# Fitting a minibinder to a DUF488 protein

A leucine sits in a loop of the target, a DUF488 domain-containing protein from Hyphomicrobiales, its oily side chain surrounded by a site rich in arginine and lysine. Facing it is a helical minibinder of 87 residues. All structures and outcomes here are predictions, with no experiment behind them.

Target sequence: MRCPMALFTIGYEGSDVEDFVSVLKAAKVELLVDVRDLPLSRKPGFSKNSLRSHLESSAIDYLHTKVLGDPKEGRLAARSGDRQRFERIFRSHVANEAAKKTIRELALQAETKNICLMCFERDHKDCHRSIVCEEMLKIKNISVKNLGVPKGFCLKAA

Starting binder: QNEEDYELMYRIADHPKYGEYFIEVLEEAAWQFGMIKLFLELKEKLGGKELVKEVIRRFKKSLSPKDFSDFLRIFLEYAKNLEEEEQ

Predicted complex (target, then binder):
Amino acid sequence: MRCPMALFTIGYEGSDVEDFVSVLKAAKVELLVDVRDLPLSRKPGFSKNSLRSHLESSAIDYLHTKVLGDPKEGRLAARSGDRQRFERIFRSHVANEAAKKTIRELALQAETKNICLMCFERDHKDCHRSIVCEEMLKIKNISVKNLGVPKGFCLKAA
Amino acid sequence: QNEEDYELMYRIADHPKYGEYFIEVLEEAAWQFGMIKLFLELKEKLGGKELVKEVIRRFKKSLSPKDFSDFLRIFLEYAKNLEEEEQ
Repeated sequence: MRCPMALFTIGYEGSDVEDFVSVLKAAKVELLVDVRDLPLSRKPGFSKNSLRSHLESSAIDYLHTKVLGDPKEGRLAARSGDRQRFERIFRSHVANEAAKKTIRELALQAETKNICLMCFERDHKDCHRSIVCEEMLKIKNISVKNLGVPKGFCLKAA
Repeated sequence: QNEEDYELMYRIADHPKYGEYFIEVLEEAAWQFGMIKLFLELKEKLGGKELVKEVIRRFKKSLSPKDFSDFLRIFLEYAKNLEEEEQ
């Protein structure tokens, strides 16, 4: 039997794609689940196609789940600093049937794969990925590890 | 960026299925490049490819050459993604 399965989270704020991918490799992540509503970034390597290419070159599968993304109104609330409105909007969003189905499917996969939920914010508490994590834990009791991306990590021995 | 790249972005912007989503992508790009106020002003007046043409024109004047190049690269990448989904 392999090492215990874990549900990972990661944010790419303040990192470069080489360090980001290196952290995922070191944690033995097998599937990166991109929970951005719009997987677009001016930071090199983090828009959808570029990110998928980097991950696939390192044998990490990539899945974009728009249904688990923070909808426009939630993003606007977060950008205005209104965390309570953001939380209400996002929790309502993931209560819909399409989101519930996706969360159930991911929770089942997490029994046999090291899955990592990904969005922008460095601190998982500032991001909707923590709420997705909560919803998955209601279905499966899985250990959660919130990853960070140290600057220059890719230059260190793995 | 060549003429074919611009024509692709314009075609996707007017696409009956993907156009609304593509304009949403443009709005997010505007936000990330610090141009959201200008984008919203233009969106009130324009839609589809006409909005994309005017946004590109105004962003070219407002952004540094590097930021404009980055914006176009990202926006074109999404147009190509949506073109592939049509297949």

That leucine is target Leu40, and binder helices 2 and 5 both reach it. Each trial is compared with the parent, the best design so far.

## Helix 2 along the Leu40 loop

Problem: Does predicted binding go up, go down or stay flat after p.Gln32Gly?

Solution: Down, by a lot. Binder Gln32 rests against target Leu40 and hydrogen-bonds to the backbone of Leu40 and Arg42. The variant cannot be placed reliably, but glycine has no side chain to make those bonds and may also loosen the helix.

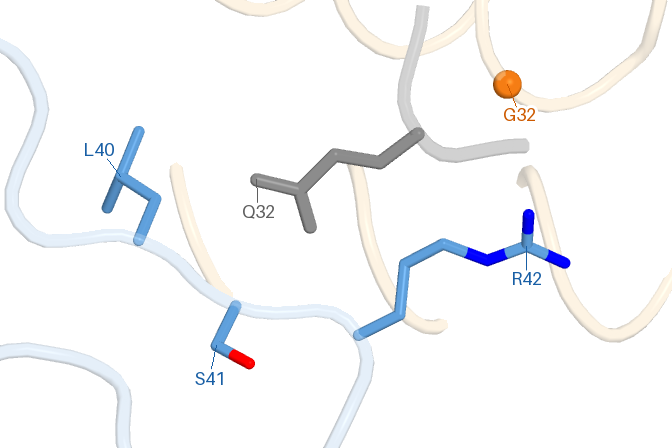
Binder p.Gln32Gly beside target Leu40, Ser41 and Arg42, with the old side chain gray, the new one orange and target residues blue. The close-ups each come from a single predicted structure, whose polar contacts are dashed; the description keeps to bonds found in a majority of the models.

Problem: Would you expect p.Trp31Asn to destabilise the complex?

Solution: Yes, it is predicted to. Binder Trp31 lies against target Arg79. No trustworthy arrangement emerges for the variant, though small asparagine probably cannot replace the broad face that a ring offers arginine.

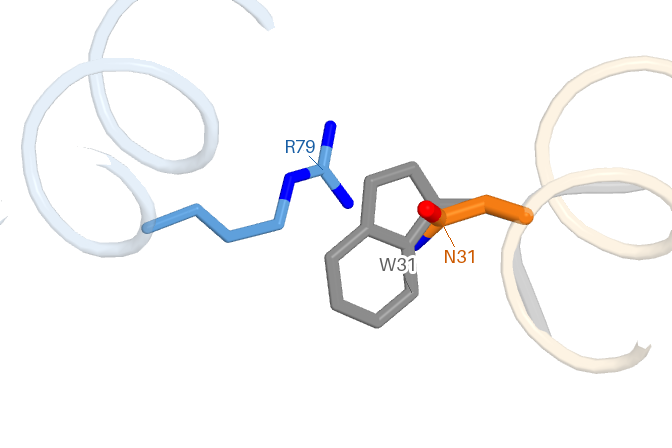
Binder p.Trp31Asn beside target Arg79.

Problem: Is p.Gln32Ile bad news for binding?

Solution: Yes, predicted binding suffers. The binder's placement is again uncertain. Isoleucine offers bulk, but lacks the amide with which glutamine bonds to the target backbone.

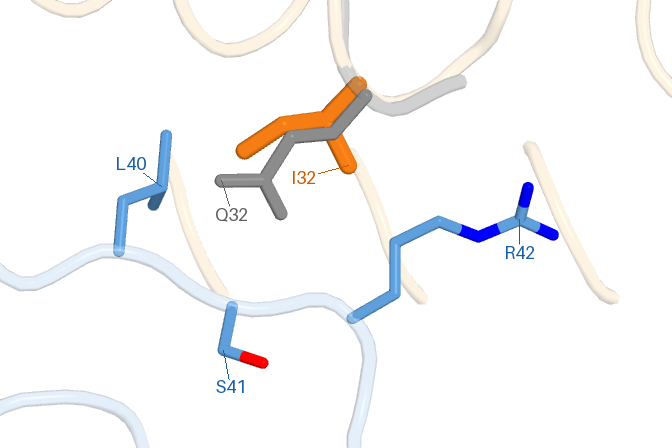
Binder p.Gln32Ile beside target Leu40, Ser41 and Arg42.

Problem: Does the p.Tyr21Glu variant bind more tightly than the parent?

Solution: Yes, it is predicted to, and the change is carried forward. Binder Tyr21 leans on target Leu38 and Lys66, whereas Glu21 forms a salt bridge with the lysine, a charge match that may help. Packing on target Leu40 also shifts, as binder Glu28 gains contact and Ala29 and Tyr78 lose it.

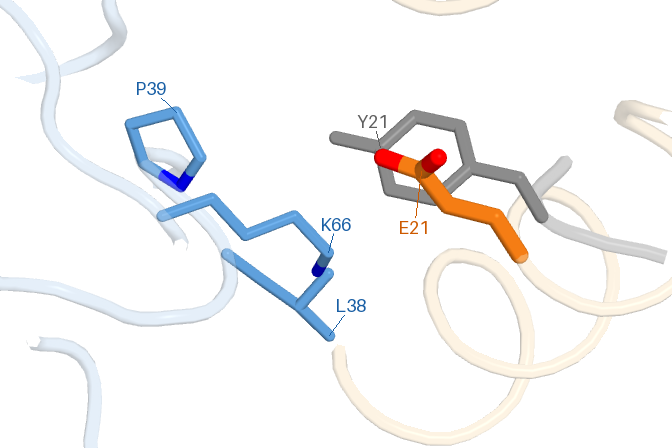
Binder p.Tyr21Glu beside target Leu38, Pro39 and Lys66.

## Helices 3 and 5

Problem: Would p.Ile36Tyr make a stronger or a weaker candidate?

Solution: Stronger, by prediction, so it becomes the parent. Binder Ile36, in helix 3, has no lasting contact with the target, and tyrosine only grazes target Leu76. So faint a contact does little to explain the gain.

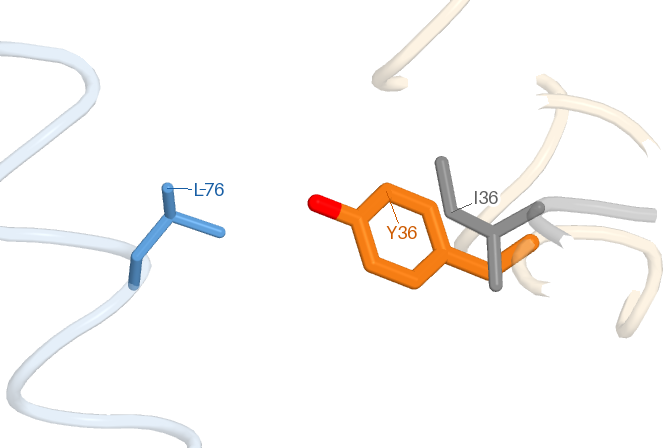
Binder p.Ile36Tyr beside target Leu76.

Problem: What does p.Phe75Leu + p.Tyr78Met do to the strength of the complex?

Solution: It strengthens the modelled complex, and both changes are kept. Binder Tyr78 touches target Pro39, while flexible Met78 reaches both Pro39 and Leu40. Neither residue at binder position 75 makes steady target contact. Elsewhere, binder Val25 settles on target Leu40, and binder Glu77 loses a hydrogen bond to target Asn49. Better coverage of the oily loop is a plausible cause, but neither change can take the credit alone.

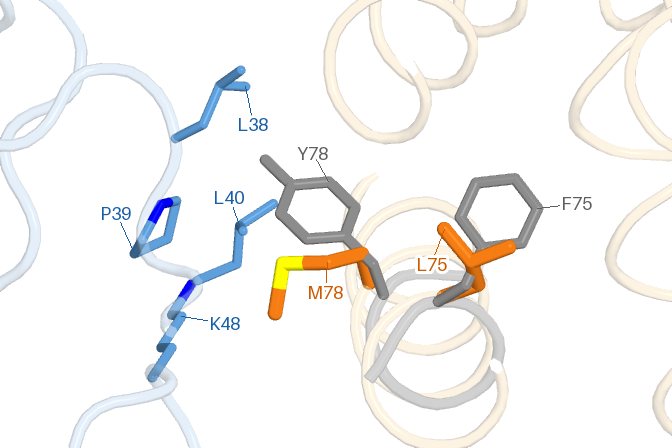
Binder p.Phe75Leu + p.Tyr78Met with target Leu38, Pro39, Leu40 and Lys48.

Problem: Up, down or flat: where does binding go after p.Asn81Arg?

Solution: Sharply down, in the prediction. Binder Asn81 hydrogen-bonds to target Asn49. Arginine gives up that bond and presses against target Lys48, where the positive charges probably repel.

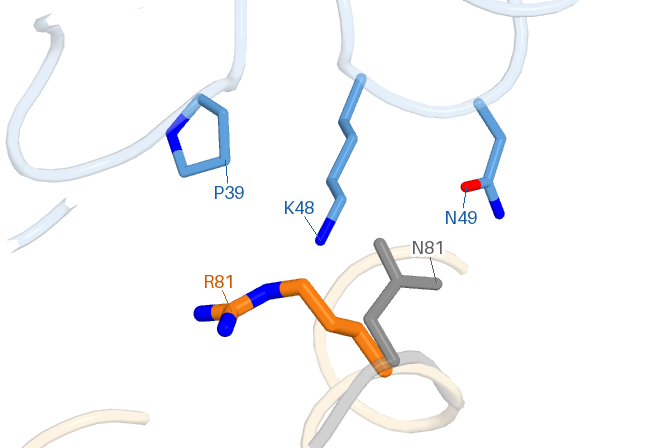
Binder p.Asn81Arg beside target Pro39, Lys48 and Asn49.

## Helix 2 and the target's arginines

Problem: Would you expect p.Trp31Tyr to destabilise the complex?

Solution: No, predicted stability is about the same, and the parent keeps tryptophan. Tyrosine takes over the contact with target Arg79, although binder Met78 slips off target Pro39. Set beside the asparagine result, this suggests that an aromatic face is what counts.

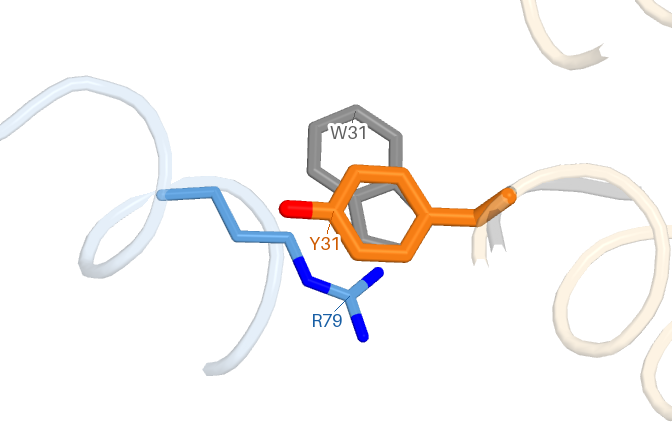
Binder p.Trp31Tyr beside target Arg79.

Problem: Frankly, is p.Gln32Arg bad news for binding?

Solution: Yes, predicted binding suffers badly. The new arginine touches target Leu40 and Arg42, and its own backbone still bonds to Arg42, but glutamine's bonds to the target backbone are gone. It also brings positive charge near target Arg79, which may add to the cost.

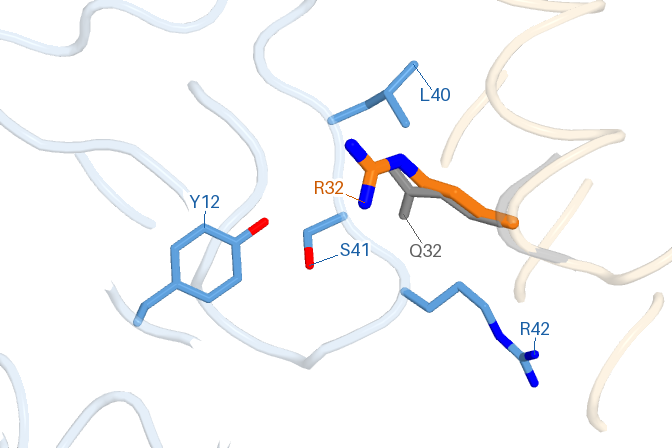
Binder p.Gln32Arg beside target Tyr12, Leu40, Ser41 and Arg42.

Problem: Does the p.Glu28Trp + p.Ile74Met variant bind more tightly than the parent?

Solution: No, it is predicted to bind far less tightly. Binder Trp28 keeps contact with target Leu38 and Leu40 and adds Ser41, but forfeits glutamate's salt bridges to Arg75 and Arg79. Binder residue 74 moves from target Leu40 to Ser41 and Arg42. Binder Gln32 also loses its bonds to the target backbone, and Met78 leaves target Pro39. This trial alone cannot divide the blame.

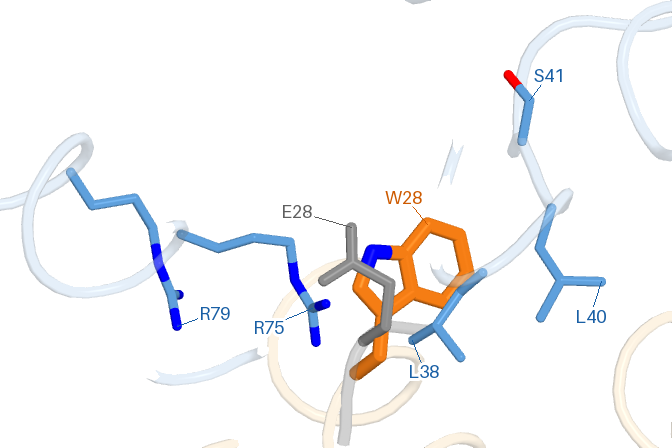
Binder p.Glu28Trp beside target Leu38, Leu40, Ser41, Arg75 and Arg79.

## Around target Leu38, Pro39 and Leu40

Problem: Would p.Glu21Trp make a stronger or a weaker candidate?

Solution: Neither; it is predicted to be about equivalent, and Glu21 stays. Tryptophan trades the salt bridge with target Lys66 for packing on Leu38. Binder Glu24 gains contact with target Lys72, binder Glu85 pairs with target Lys48, and binder Val25 leaves target Leu40. The gains and losses may simply balance.

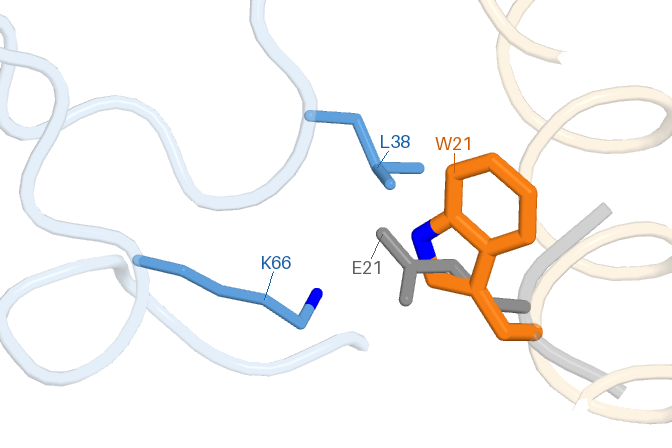
Binder p.Glu21Trp beside target Leu38 and Lys66.

Problem: What does p.Met78Leu do to the strength of the complex?

Solution: It greatly weakens the modelled complex. Binder Met78 covers target Pro39 and Leu40, while leucine makes no lasting target contact. Binder Gln32 gains packing on Leu40, but Glu21 loses its bridge to target Lys66. Leucine is hydrophobic too, so its shorter, branched shape is the likely problem.

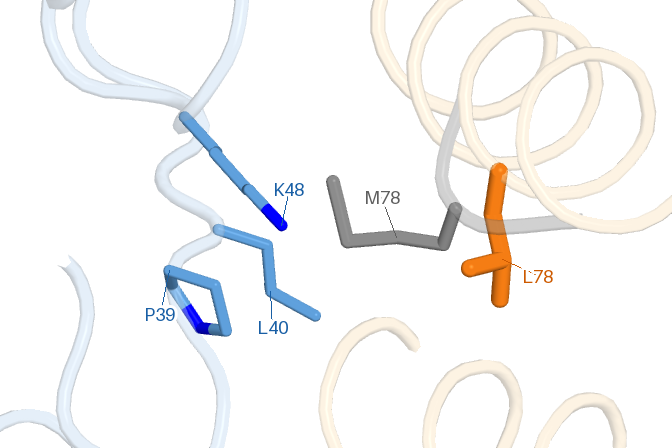
Binder p.Met78Leu beside target Pro39, Leu40 and Lys48.

Problem: Is binding up, down or flat after p.Glu28Trp alone?

Solution: Far down, as computed. The ring still meets target Leu38 and Leu40, but the bridges to Arg75 and Arg79 vanish. Once more, binder Gln32 loses its bonds to the target backbone and Met78 its contact with target Pro39. Binder Glu24 picks up target Arg75, and binder Gln32 and Ile74 lean on target Arg42, without making up the loss. Both missing charge and added bulk probably matter.

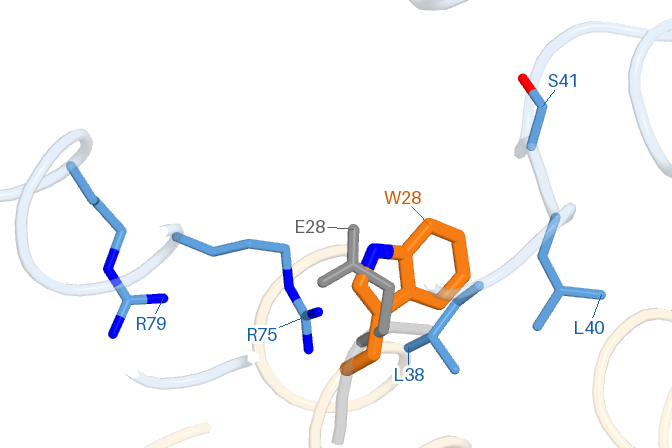
Binder p.Glu28Trp beside target Leu38, Leu40, Ser41, Arg75 and Arg79.

Problem: Would you expect p.Glu28Ala + p.Tyr36Glu to destabilise the complex?

Solution: Yes, severely, according to the prediction. Binder Ala28 retains target Leu40 but loses Leu38 and the arginine bridges. Binder Glu36 swaps a faint touch on target Leu76 for a bridge to Arg79, and Gln32 gains contact with target Ser41. An acid at binder position 36 seems a poor substitute for one at 28, though losing the tyrosine may also hurt.

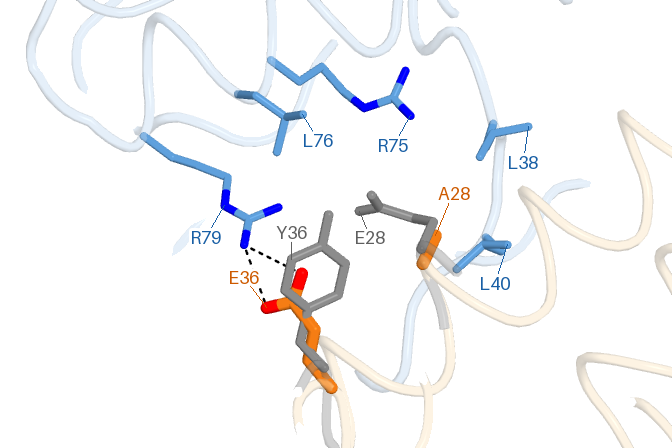
Binder p.Glu28Ala + p.Tyr36Glu with target Leu38, Leu40, Arg75, Leu76 and Arg79.

## Near target Lys72 and Lys48

Problem: Is p.Lys43Thr bad news for binding?

Solution: Yes, predicted binding falls. Binder Lys43 sits near the like charge of target Lys72, and threonine makes no steady target contact. Removing repulsion should help, so the local contacts do not explain this result. Farther away, binder Met78 loses touch with target Pro39.

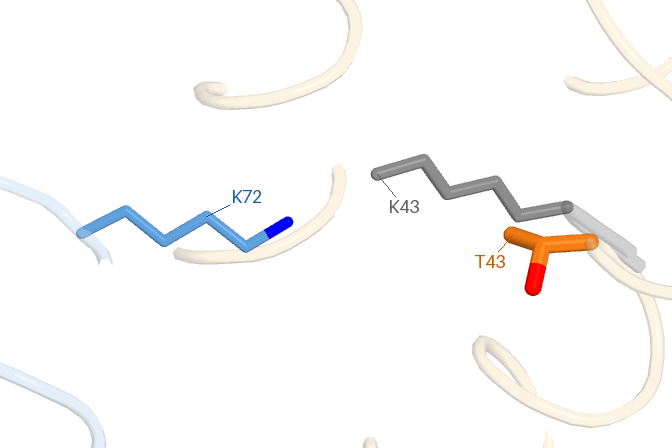
Binder p.Lys43Thr beside target Lys72.

Problem: Does the p.Asn81Glu variant bind more tightly than the parent?

Solution: No, less tightly, as modelled. Like asparagine, glutamate hydrogen-bonds to target Asn49, and it adds packing and a salt bridge with Lys48. These apparently favorable contacts leave the decline unexplained.

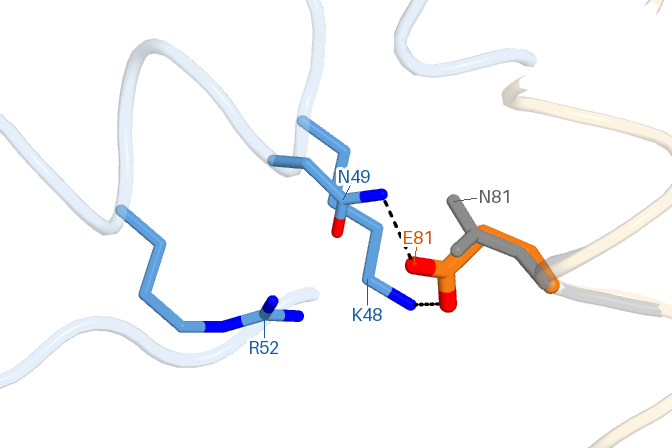
Binder p.Asn81Glu beside target Lys48, Asn49 and Arg52.

Problem: Would p.Glu27Tyr make a stronger or a weaker candidate?

Solution: Much weaker, the prediction says. Binder Glu27 lies along target Lys72 and pairs with its charge. Tyrosine touches target Lys72 and Leu76 but cannot form the salt bridge, which is probably the main cost. Binder Met78 also leaves target Pro39. Like charges separate, binder Glu24 from target Asp37 and binder Lys43 from target Lys72, but this is no rescue.

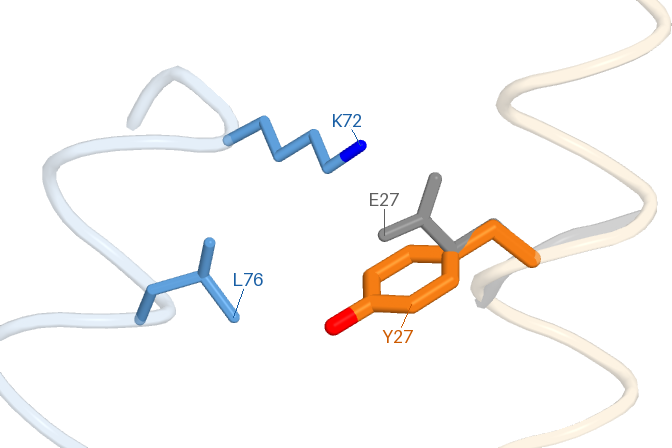
Binder p.Glu27Tyr beside target Lys72 and Leu76.

Problem: What does p.Glu27Thr + p.Gln32Leu do to the strength of the complex?

Solution: It weakens the predicted complex by a wide margin. Binder Thr27 loses target Lys72 altogether. Binder Leu32 rests on target Leu40 and Arg42 and keeps its own backbone bond to Arg42, but its side chain cannot hydrogen-bond. Binder Glu21 also loses its bridge to target Lys66, while Glu24 moves away from target Asp37. Either change could drive the drop.

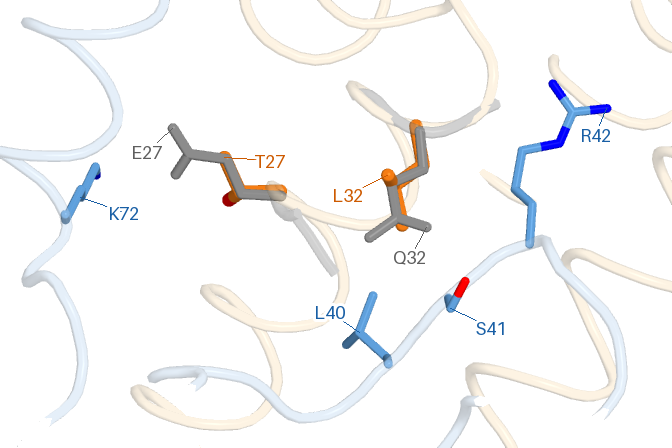
Binder p.Glu27Thr + p.Gln32Leu with target Leu40, Ser41, Arg42 and Lys72.

## The whole interface

The best design carries p.Tyr21Glu + p.Ile36Tyr + p.Phe75Leu + p.Tyr78Met. It is predicted to bind far better than the start, and its interface is modelled with confidence.

Final binder: QNEEDYELMYRIADHPKYGEEFIEVLEEAAWQFGMYKLFLELKEKLGGKELVKEVIRRFKKSLSPKDFSDFLRILLEMAKNLEEEEQ

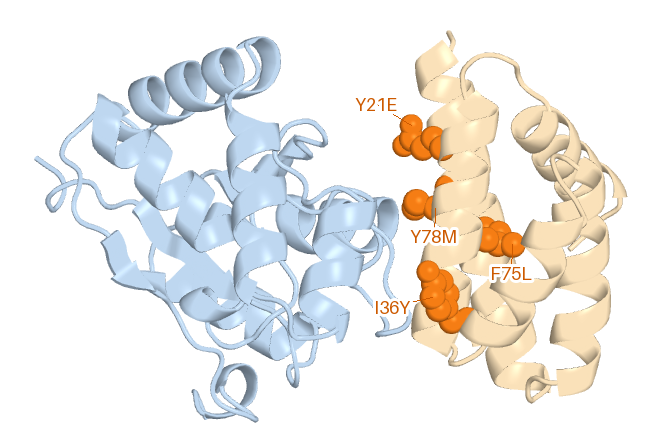
The final complex, with the target pale blue, the binder pale orange and side chains that differ from the start as orange spheres.

The predictions favor a binder that meets the target's Leu40 loop with both hydrogen bonds and hydrophobic packing. Binder position 32 wants glutamine's neutral amide for the loop backbone. Position 78 suits a long, flexible methionine over target Pro39 and Leu40, with binder Val25 and Ile74 also covering that leucine.

Around the loop, they favor glutamate at binder positions 27 and 28, the first for target Lys72 and the second for target Arg75 and Arg79. They also prefer an aromatic ring at binder position 31 and neutral asparagine at 81. Position 21 accepts glutamate or tryptophan, while binder Tyr36 and Lys43 are preferred for reasons the contacts leave unclear.

The modelled results argue against trading the binder's polar contacts at 27, 28 or 32 for bulk, shortening Met78 to leucine, or placing either charge at 81. An extra salt bridge alone does not guarantee a better predicted complex.